An exposed methionine stands out on a loop at one edge of the binding site on the DUF306 domain-containing protein from Leptomonas. Beside it, strands carry a hydrophobic patch flanked by aspartates, and farther along lie a histidine and a pair of lysines.

Target sequence: MKMSILFDKYNVEEFDSAPFTEHATVVFTKGEIGMMGLHAKVANVMSGDLHDQNHVLKGLVISTMMYGTETQMELERALSHGCDSGMAYKLRGGKVTLTTDSHTIVLTPQ

Starting antibody Fv: VH: EVKLQESGPSLVKPSQTLSLTCSVTGDSITLGDWSWIRQFPGNRLEYMGFVDDDGDTNYNPSLKSRISITRDTSKNQYYLDLNSVTTEDTAVYYCANWLRGYWGQGTTVTVSS VL: DIELTQSPATLSVTPGNSVSISCRASQSFTNIYQQRSLFWYQQKSHESPRLLIKYLSSLGSGIPSRFSGSGSGTDFTLSINSVETEDLAVYFCQQYAYGLLTFGGGTKLEIK

Every structure and change in binding described here is a computational prediction, not an experimental observation. Binder residues are marked HC (heavy chain) or LC (light chain), and unmarked residues belong to the target. Numbering runs sequentially along each chain.

## Variant 1: LC 55

LC p.Tyr55Glu is predicted to bind far worse than the starting design. The CDR-L2 tyrosine lies against Gly48, Asp49, Leu60 and Ile62 and hydrogen-bonds to the Asp49 backbone. The variant has no reliable pose, but glutamate plausibly sacrifices that packing while bringing negative charge near Asp49.

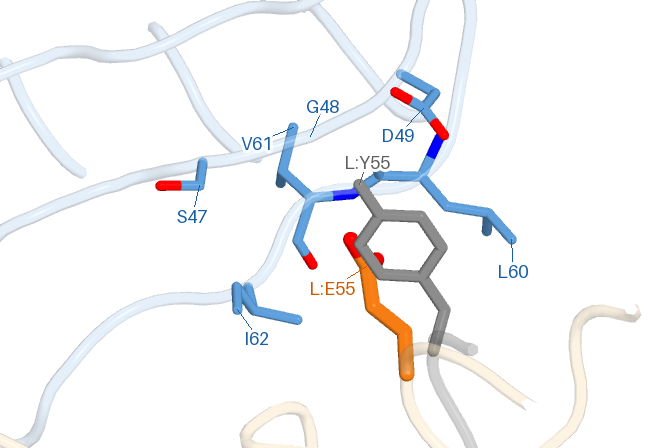
LC p.Tyr55Glu laid onto the earlier pose, with the old side chain gray, the new one orange, and target residues including Asp49, Leu60 and Ile62 blue. Only one of the repeated predictions is pictured each time, with dashes for its possible hydrogen bonds; a bond that most other predictions lack is treated as absent in the text.

## Variant 2: LC 98

LC p.Tyr98Gln leaves the ranking about unchanged. The CDR-L3 tyrosine rests on Met65, whereas glutamine only grazes Thr64 and Met65, so this ring appears dispensable.

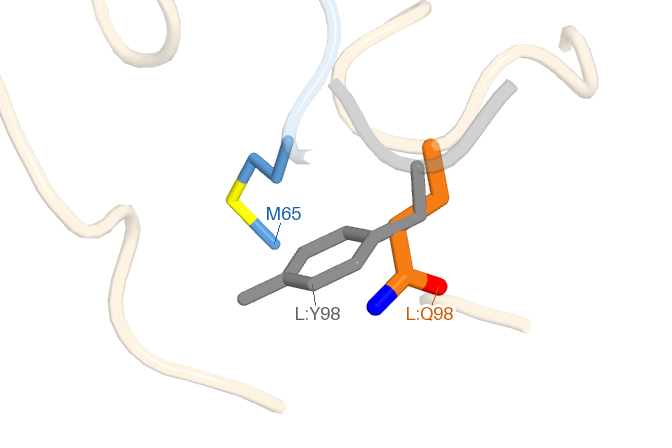
LC p.Tyr98Gln beside Met65.

## Variant 3: HC 31

HC p.Leu31His ranks level with the running best. Leucine in CDR-H1 touches Val27 and Thr29, and histidine keeps only Thr29. HC Arg100 also loses its hydrogen bond to the Lys30 backbone, apparently at little cost.

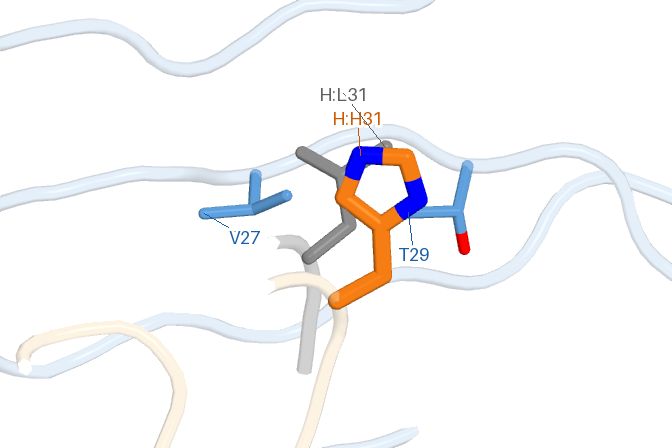
HC p.Leu31His with Val27 and Thr29.

## Variant 4: HC 100 and LC 37

Together, HC p.Arg100Tyr and LC p.Ser37Asp make little difference to predicted binding. Tyrosine trades arginine's bond to the Lys30 backbone for bonds to the Leu38 and Gly48 backbones, plus nearby packing. Aspartate touches Ile62, as serine does. Meanwhile LC Tyr33 loses its bonds to Ser63 and Asp84, perhaps cancelling the gains.

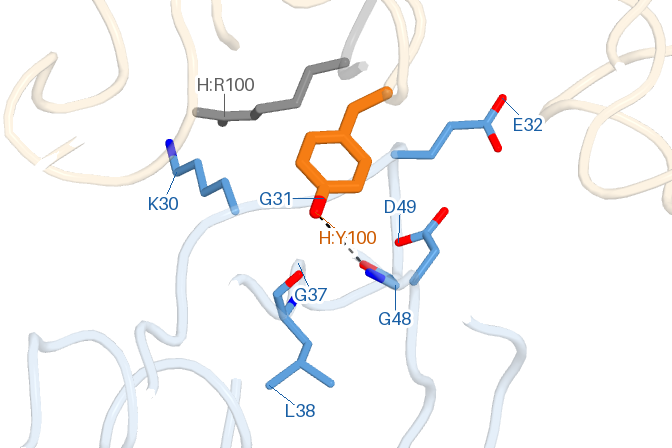
HC p.Arg100Tyr among Lys30, Leu38, Gly48 and Asp49.

## Variant 5: LC 33

LC p.Tyr33Arg is predicted to destabilize the complex. This CDR-L1 tyrosine lies across Val61, Ser80 and Asp84, hydrogen-bonds to Asp84 and pairs its backbone with Ser63. Arginine engages only Ser80, and neighbouring bonds to the Ser63 and Met65 backbones disappear. The ring probably helps seat the loop in a way that positive charge cannot.

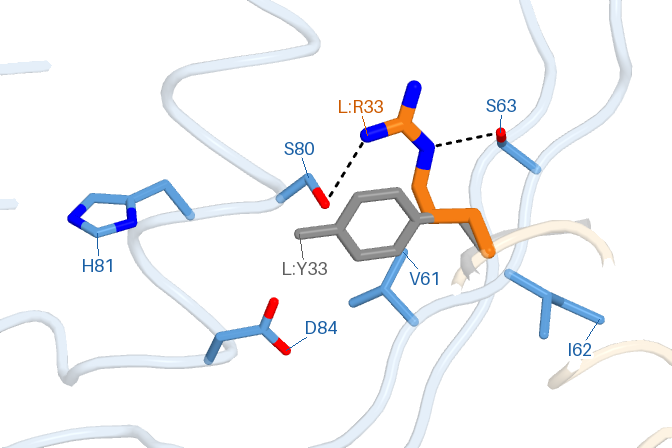
LC p.Tyr33Arg near Val61, Ser63, Ser80 and Asp84.

## Variant 6: LC 58 and LC 97

With LC p.Ser58Tyr and LC p.Ala97Ile, the design ranks much as before. Tyrosine settles on Leu60, which serine hardly reaches, and isoleucine adds packing on Met65 while keeping the backbone bond there. The contacts do not explain why this brings no gain.

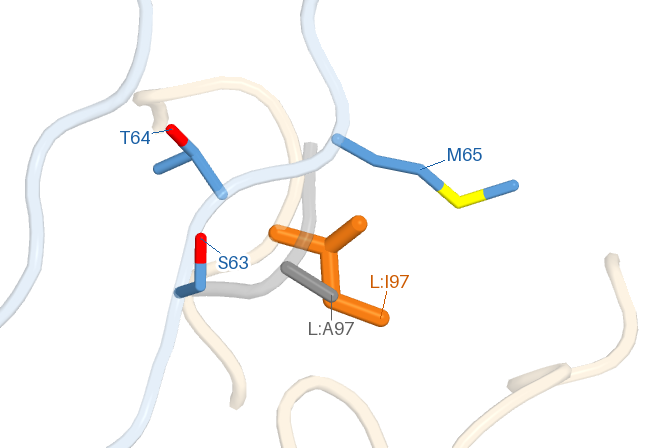
LC p.Ala97Ile with Ser63, Thr64 and Met65.

## Variant 7: HC 54 and LC 36

Combining HC p.Asp54Gln with LC p.Arg36Ile ranks far worse. The aspartate forms salt bridges with Lys9 and Lys41. The arginine pairs with Asp84, bonds to the Val61 backbone and lies over Leu60 and Ile62. Losing complementary charges is a likely cause, but the variant's pose is uncertain and neither replacement is tested alone.

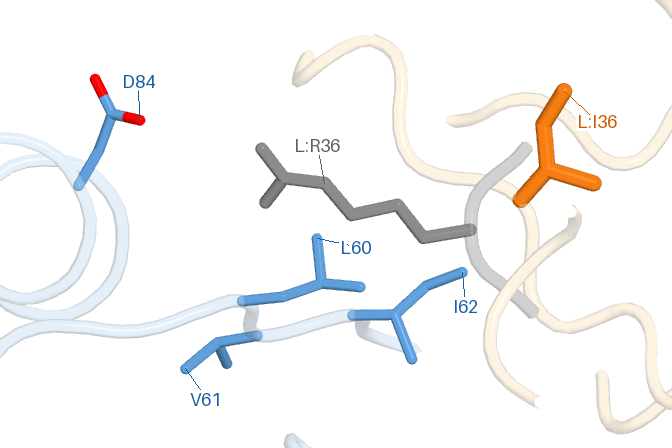
LC p.Arg36Ile with Leu60, Val61, Ile62 and Asp84.

## Variant 8: LC 55 and LC 96

The pair LC p.Tyr55Arg and LC p.Tyr96Thr is predicted to destabilize the complex greatly. It removes the rings that cover the Leu60 and Ile62 patch and Thr64, respectively, and no dependable pose emerges. Alongside variant 1, this suggests that LC 55 prefers an aromatic ring to either charge, though the threonine may contribute.

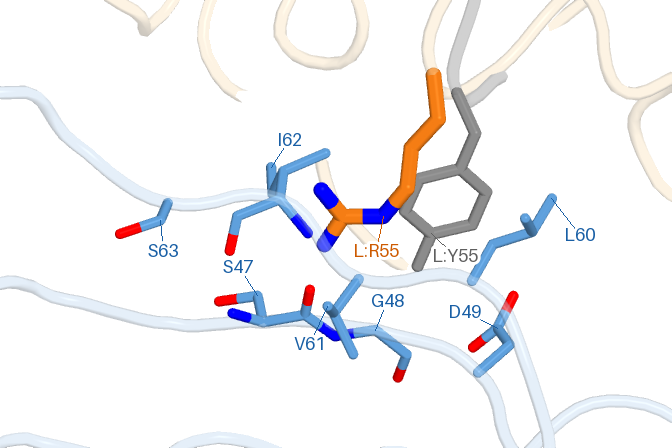
LC p.Tyr55Arg laid onto the earlier pose, near Asp49, Leu60 and Ile62.

## Variant 9: HC 33

HC p.Asp33Glu is predicted to bind better and replaces the start as the running best. Both acids touch and hydrogen-bond to His39. Nearby, HC Asp53 gains a bond to His39 and gives up its salt bridge with Lys9. Glutamate's extra methylene may allow a better arrangement around the histidine.

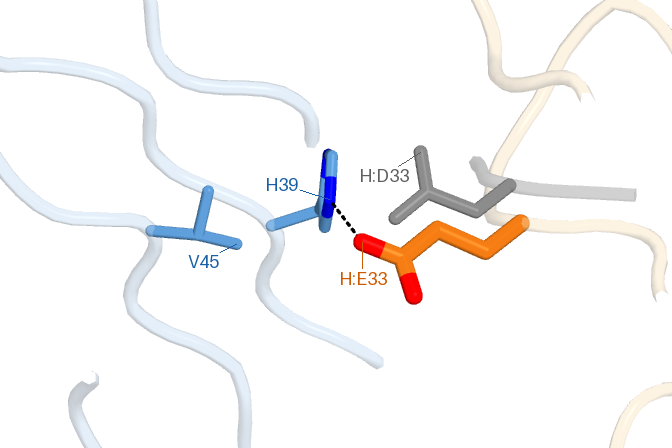
HC p.Asp33Glu with His39 and Val45.

## Variant 10: HC 31 and HC 99

HC p.Leu31Phe with HC p.Leu99Phe ranks better, and both are carried forward. At HC 31, where leucine now touches Lys9 and Thr29, phenylalanine adds Val27. In CDR-H3, the other ring extends contact from Ser47 to Gly48 and Ile62. Flat rings plausibly cover these strands more fully, especially over a glycine, although their separate contributions are unknown.

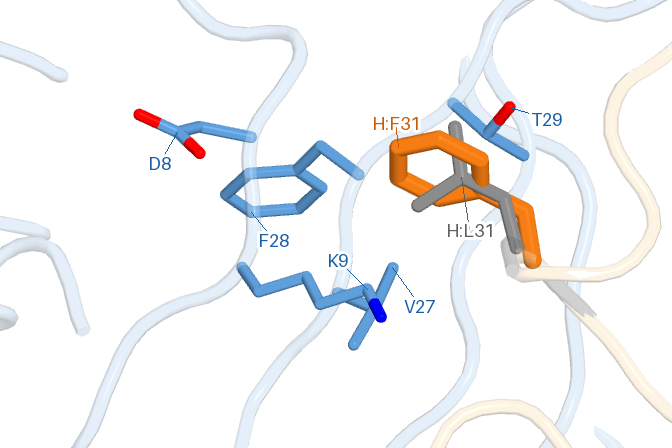
HC p.Leu31Phe beside Lys9, Val27 and Thr29.

## Variant 11: LC 98 and LC 99

LC p.Tyr98Gln and LC p.Gly99Leu are predicted to stabilize the complex, and both join the running best. Glutamine again largely withdraws from Met65, while leucine reaches Val45 from a position where glycine only brushes Thr64. Since the glutamine alone is neutral in variant 2, on an earlier background, the new hydrophobic contact is the likelier source of the gain.

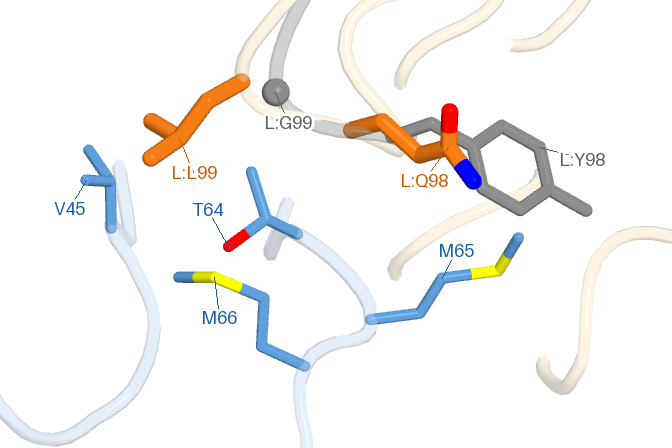
LC p.Tyr98Gln and LC p.Gly99Leu with Val45, Thr64 and Met65.

## Variant 12: HC 99 and LC 99

The reversions HC p.Phe99Leu and LC p.Leu99Gly give a design predicted to bind far worse. Leucine only skims Ser47, Gly48 and Ile62, and glycine leaves Val45. Packing regained elsewhere does not compensate, which supports a role for bulk at one or both positions.

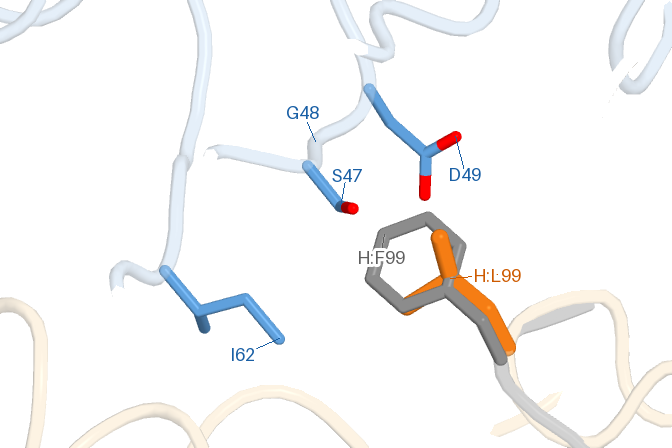
HC p.Phe99Leu with Ser47, Gly48 and Ile62.

## Variant 13: HC 53 and LC 37

HC p.Asp53Leu plus LC p.Ser37Val ranks much worse. Leucine keeps the backbone bond with Lys9 but exchanges the His39 hydrogen bond for packing around Val27, His39 and Lys41. Valine stays on Ile62. The pose shifts, and HC Asp54 loses its Lys41 salt bridge, so wider disruption may outweigh the new packing.

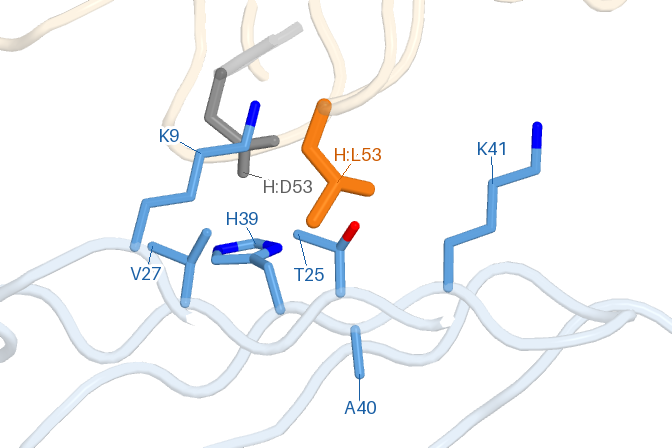
HC p.Asp53Leu among Lys9, Val27, His39 and Lys41.

## Variant 14: HC 33 and LC 34

Predicted binding falls sharply with HC p.Glu33Asp and LC p.Gln34Gly. Aspartate still engages His39, but HC Asp53 no longer does, undoing the bond gained in variant 9. Glycine forfeits glutamine's bonds to the Ser63 and Thr64 backbones and its packing on Thr64 and Met65, and it may also loosen CDR-L1.

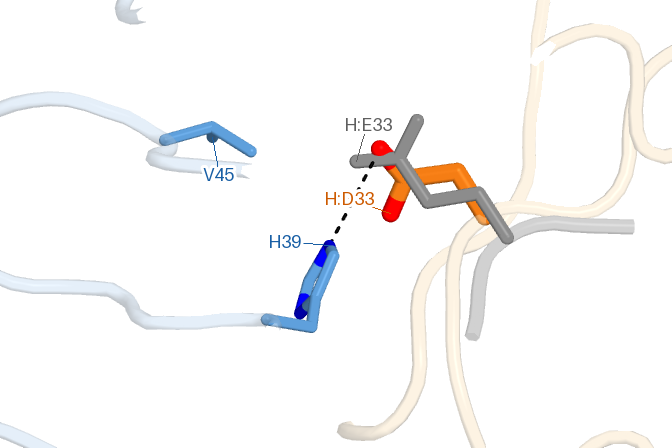
HC p.Glu33Asp beside His39 and Val45.

## Variant 15: LC 30 and LC 98

LC p.Thr30Leu and LC p.Gln98Val rank about even with the running best and are not kept. Both new side chains rest on Met65, which the old ones scarcely touch. As in variant 6, covering this methionine seems to earn little.

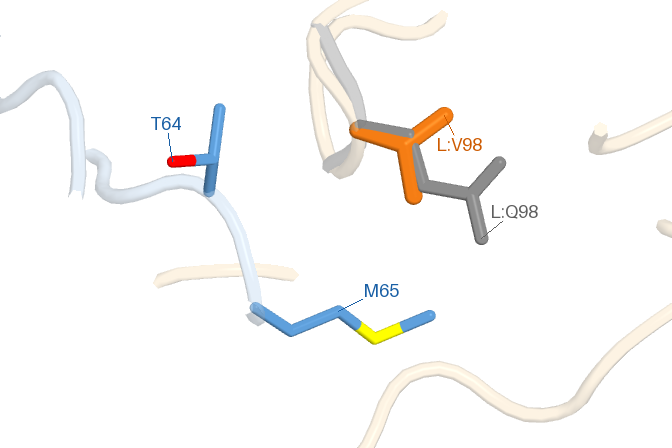
LC p.Gln98Val with Thr64 and Met65.

## Variant 16: HC 31 and HC 99

With HC p.Phe31Gln and HC p.Phe99Leu, the design is predicted to bind worse. Glutamine keeps Thr29 but leaves Asp8, Lys9 and Val27, while leucine hardly reaches Ser47 and Ile62. LC Tyr55 also loses its bond to the Asp49 backbone. Once more, the phenylalanines appear useful as a pair.

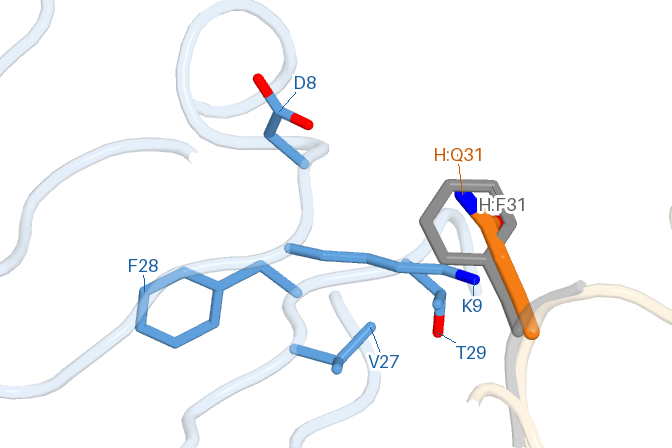
HC p.Phe31Gln near Asp8, Lys9, Val27 and Thr29.

## Variant 17: HC 53 and LC 34

HC p.Asp53Phe with LC p.Gln34Val is predicted to bind about as well as the running best, which stays. Phenylalanine swaps the His39 hydrogen bond for packing on Val27, His39 and Lys41. Valine retains Met65 without glutamine's bonds to the target backbone. Those polar contacts thus seem replaceable, although opposing effects could be cancelling.

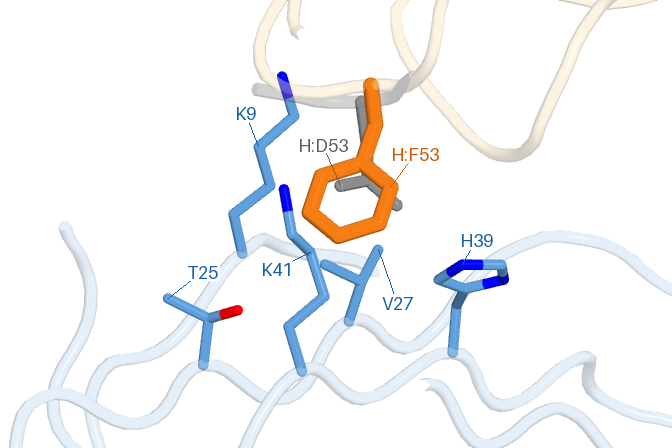
HC p.Asp53Phe with Val27, His39 and Lys41.

## Variant 18: HC 53 and LC 99

HC p.Asp53Met and LC p.Leu99Phe together rank worse. Methionine packs like the phenylalanine of variant 17, and in both variants HC Glu33 loses its His39 bond. Here, however, LC Phe99 also leaves Val45 and finds no stable partner, suggesting that leucine's shape matters more than sheer size.

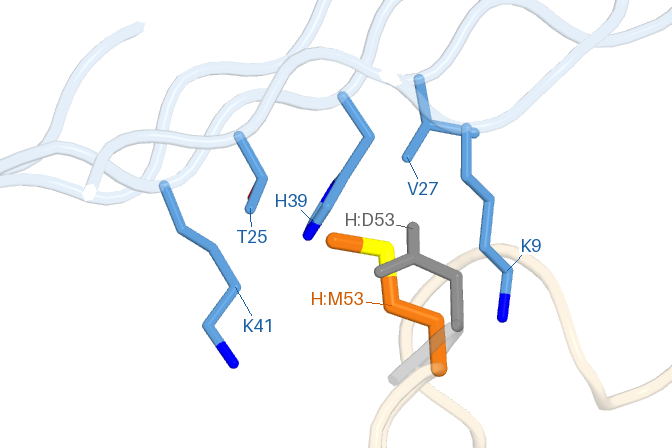
HC p.Asp53Met with Val27, His39 and Lys41.

## What the target wants

The overall best is variant 11, which ranks far better than the start and has a confidently predicted interface. It carries HC p.Leu31Phe, HC p.Asp33Glu, HC p.Leu99Phe, LC p.Tyr98Gln and LC p.Gly99Leu.

Final sequence: VH: EVKLQESGPSLVKPSQTLSLTCSVTGDSITFGEWSWIRQFPGNRLEYMGFVDDDGDTNYNPSLKSRISITRDTSKNQYYLDLNSVTTEDTAVYYCANWFRGYWGQGTTVTVSS VL: DIELTQSPATLSVTPGNSVSISCRASQSFTNIYQQRSLFWYQQKSHESPRLLIKYLSSLGSGIPSRFSGSGSGTDFTLSINSVETEDLAVYFCQQYAQLLLTFGGGTKLEIK

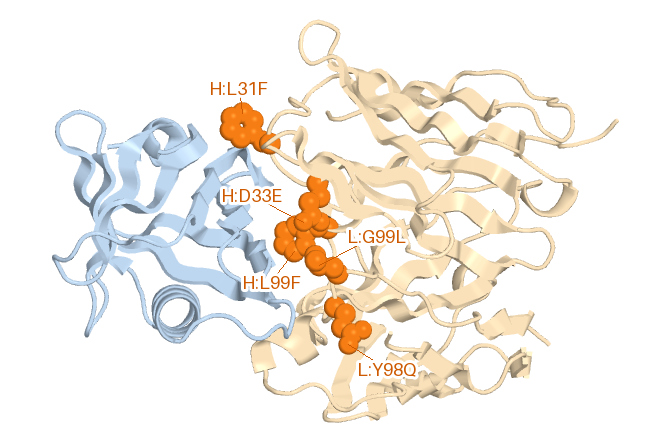
The final complex, with the target pale blue, the binder pale orange and side chains that differ from the start as orange spheres.

The predictions favor well-fitted hydrophobic cover on the strands: LC Tyr55 over Leu60 and Ile62, LC Tyr33 between Val61 and Asp84, and LC Leu99 on Val45. They also favor HC Phe31 near Val27 and HC Phe99 over Gly48, judged as a pair.

Around this packing, they favor complementary polar groups, notably HC Glu33 at His39. The CDR-H2 aspartates face Lys41 and LC Arg36 faces Asp84, though HC Asp54 and LC Arg36 are tested only together. HC 53 and LC 34 can accept hydrophobic side chains in at least one combination.

The predictions argue against charged replacements for LC Tyr33 or LC Tyr55, removing the HC 54 and LC 36 salt bridges at once, and probably glycine at LC 34 or glycine or phenylalanine at LC 99. Extra packing on Met65, prominent as it is, brings no predicted gain.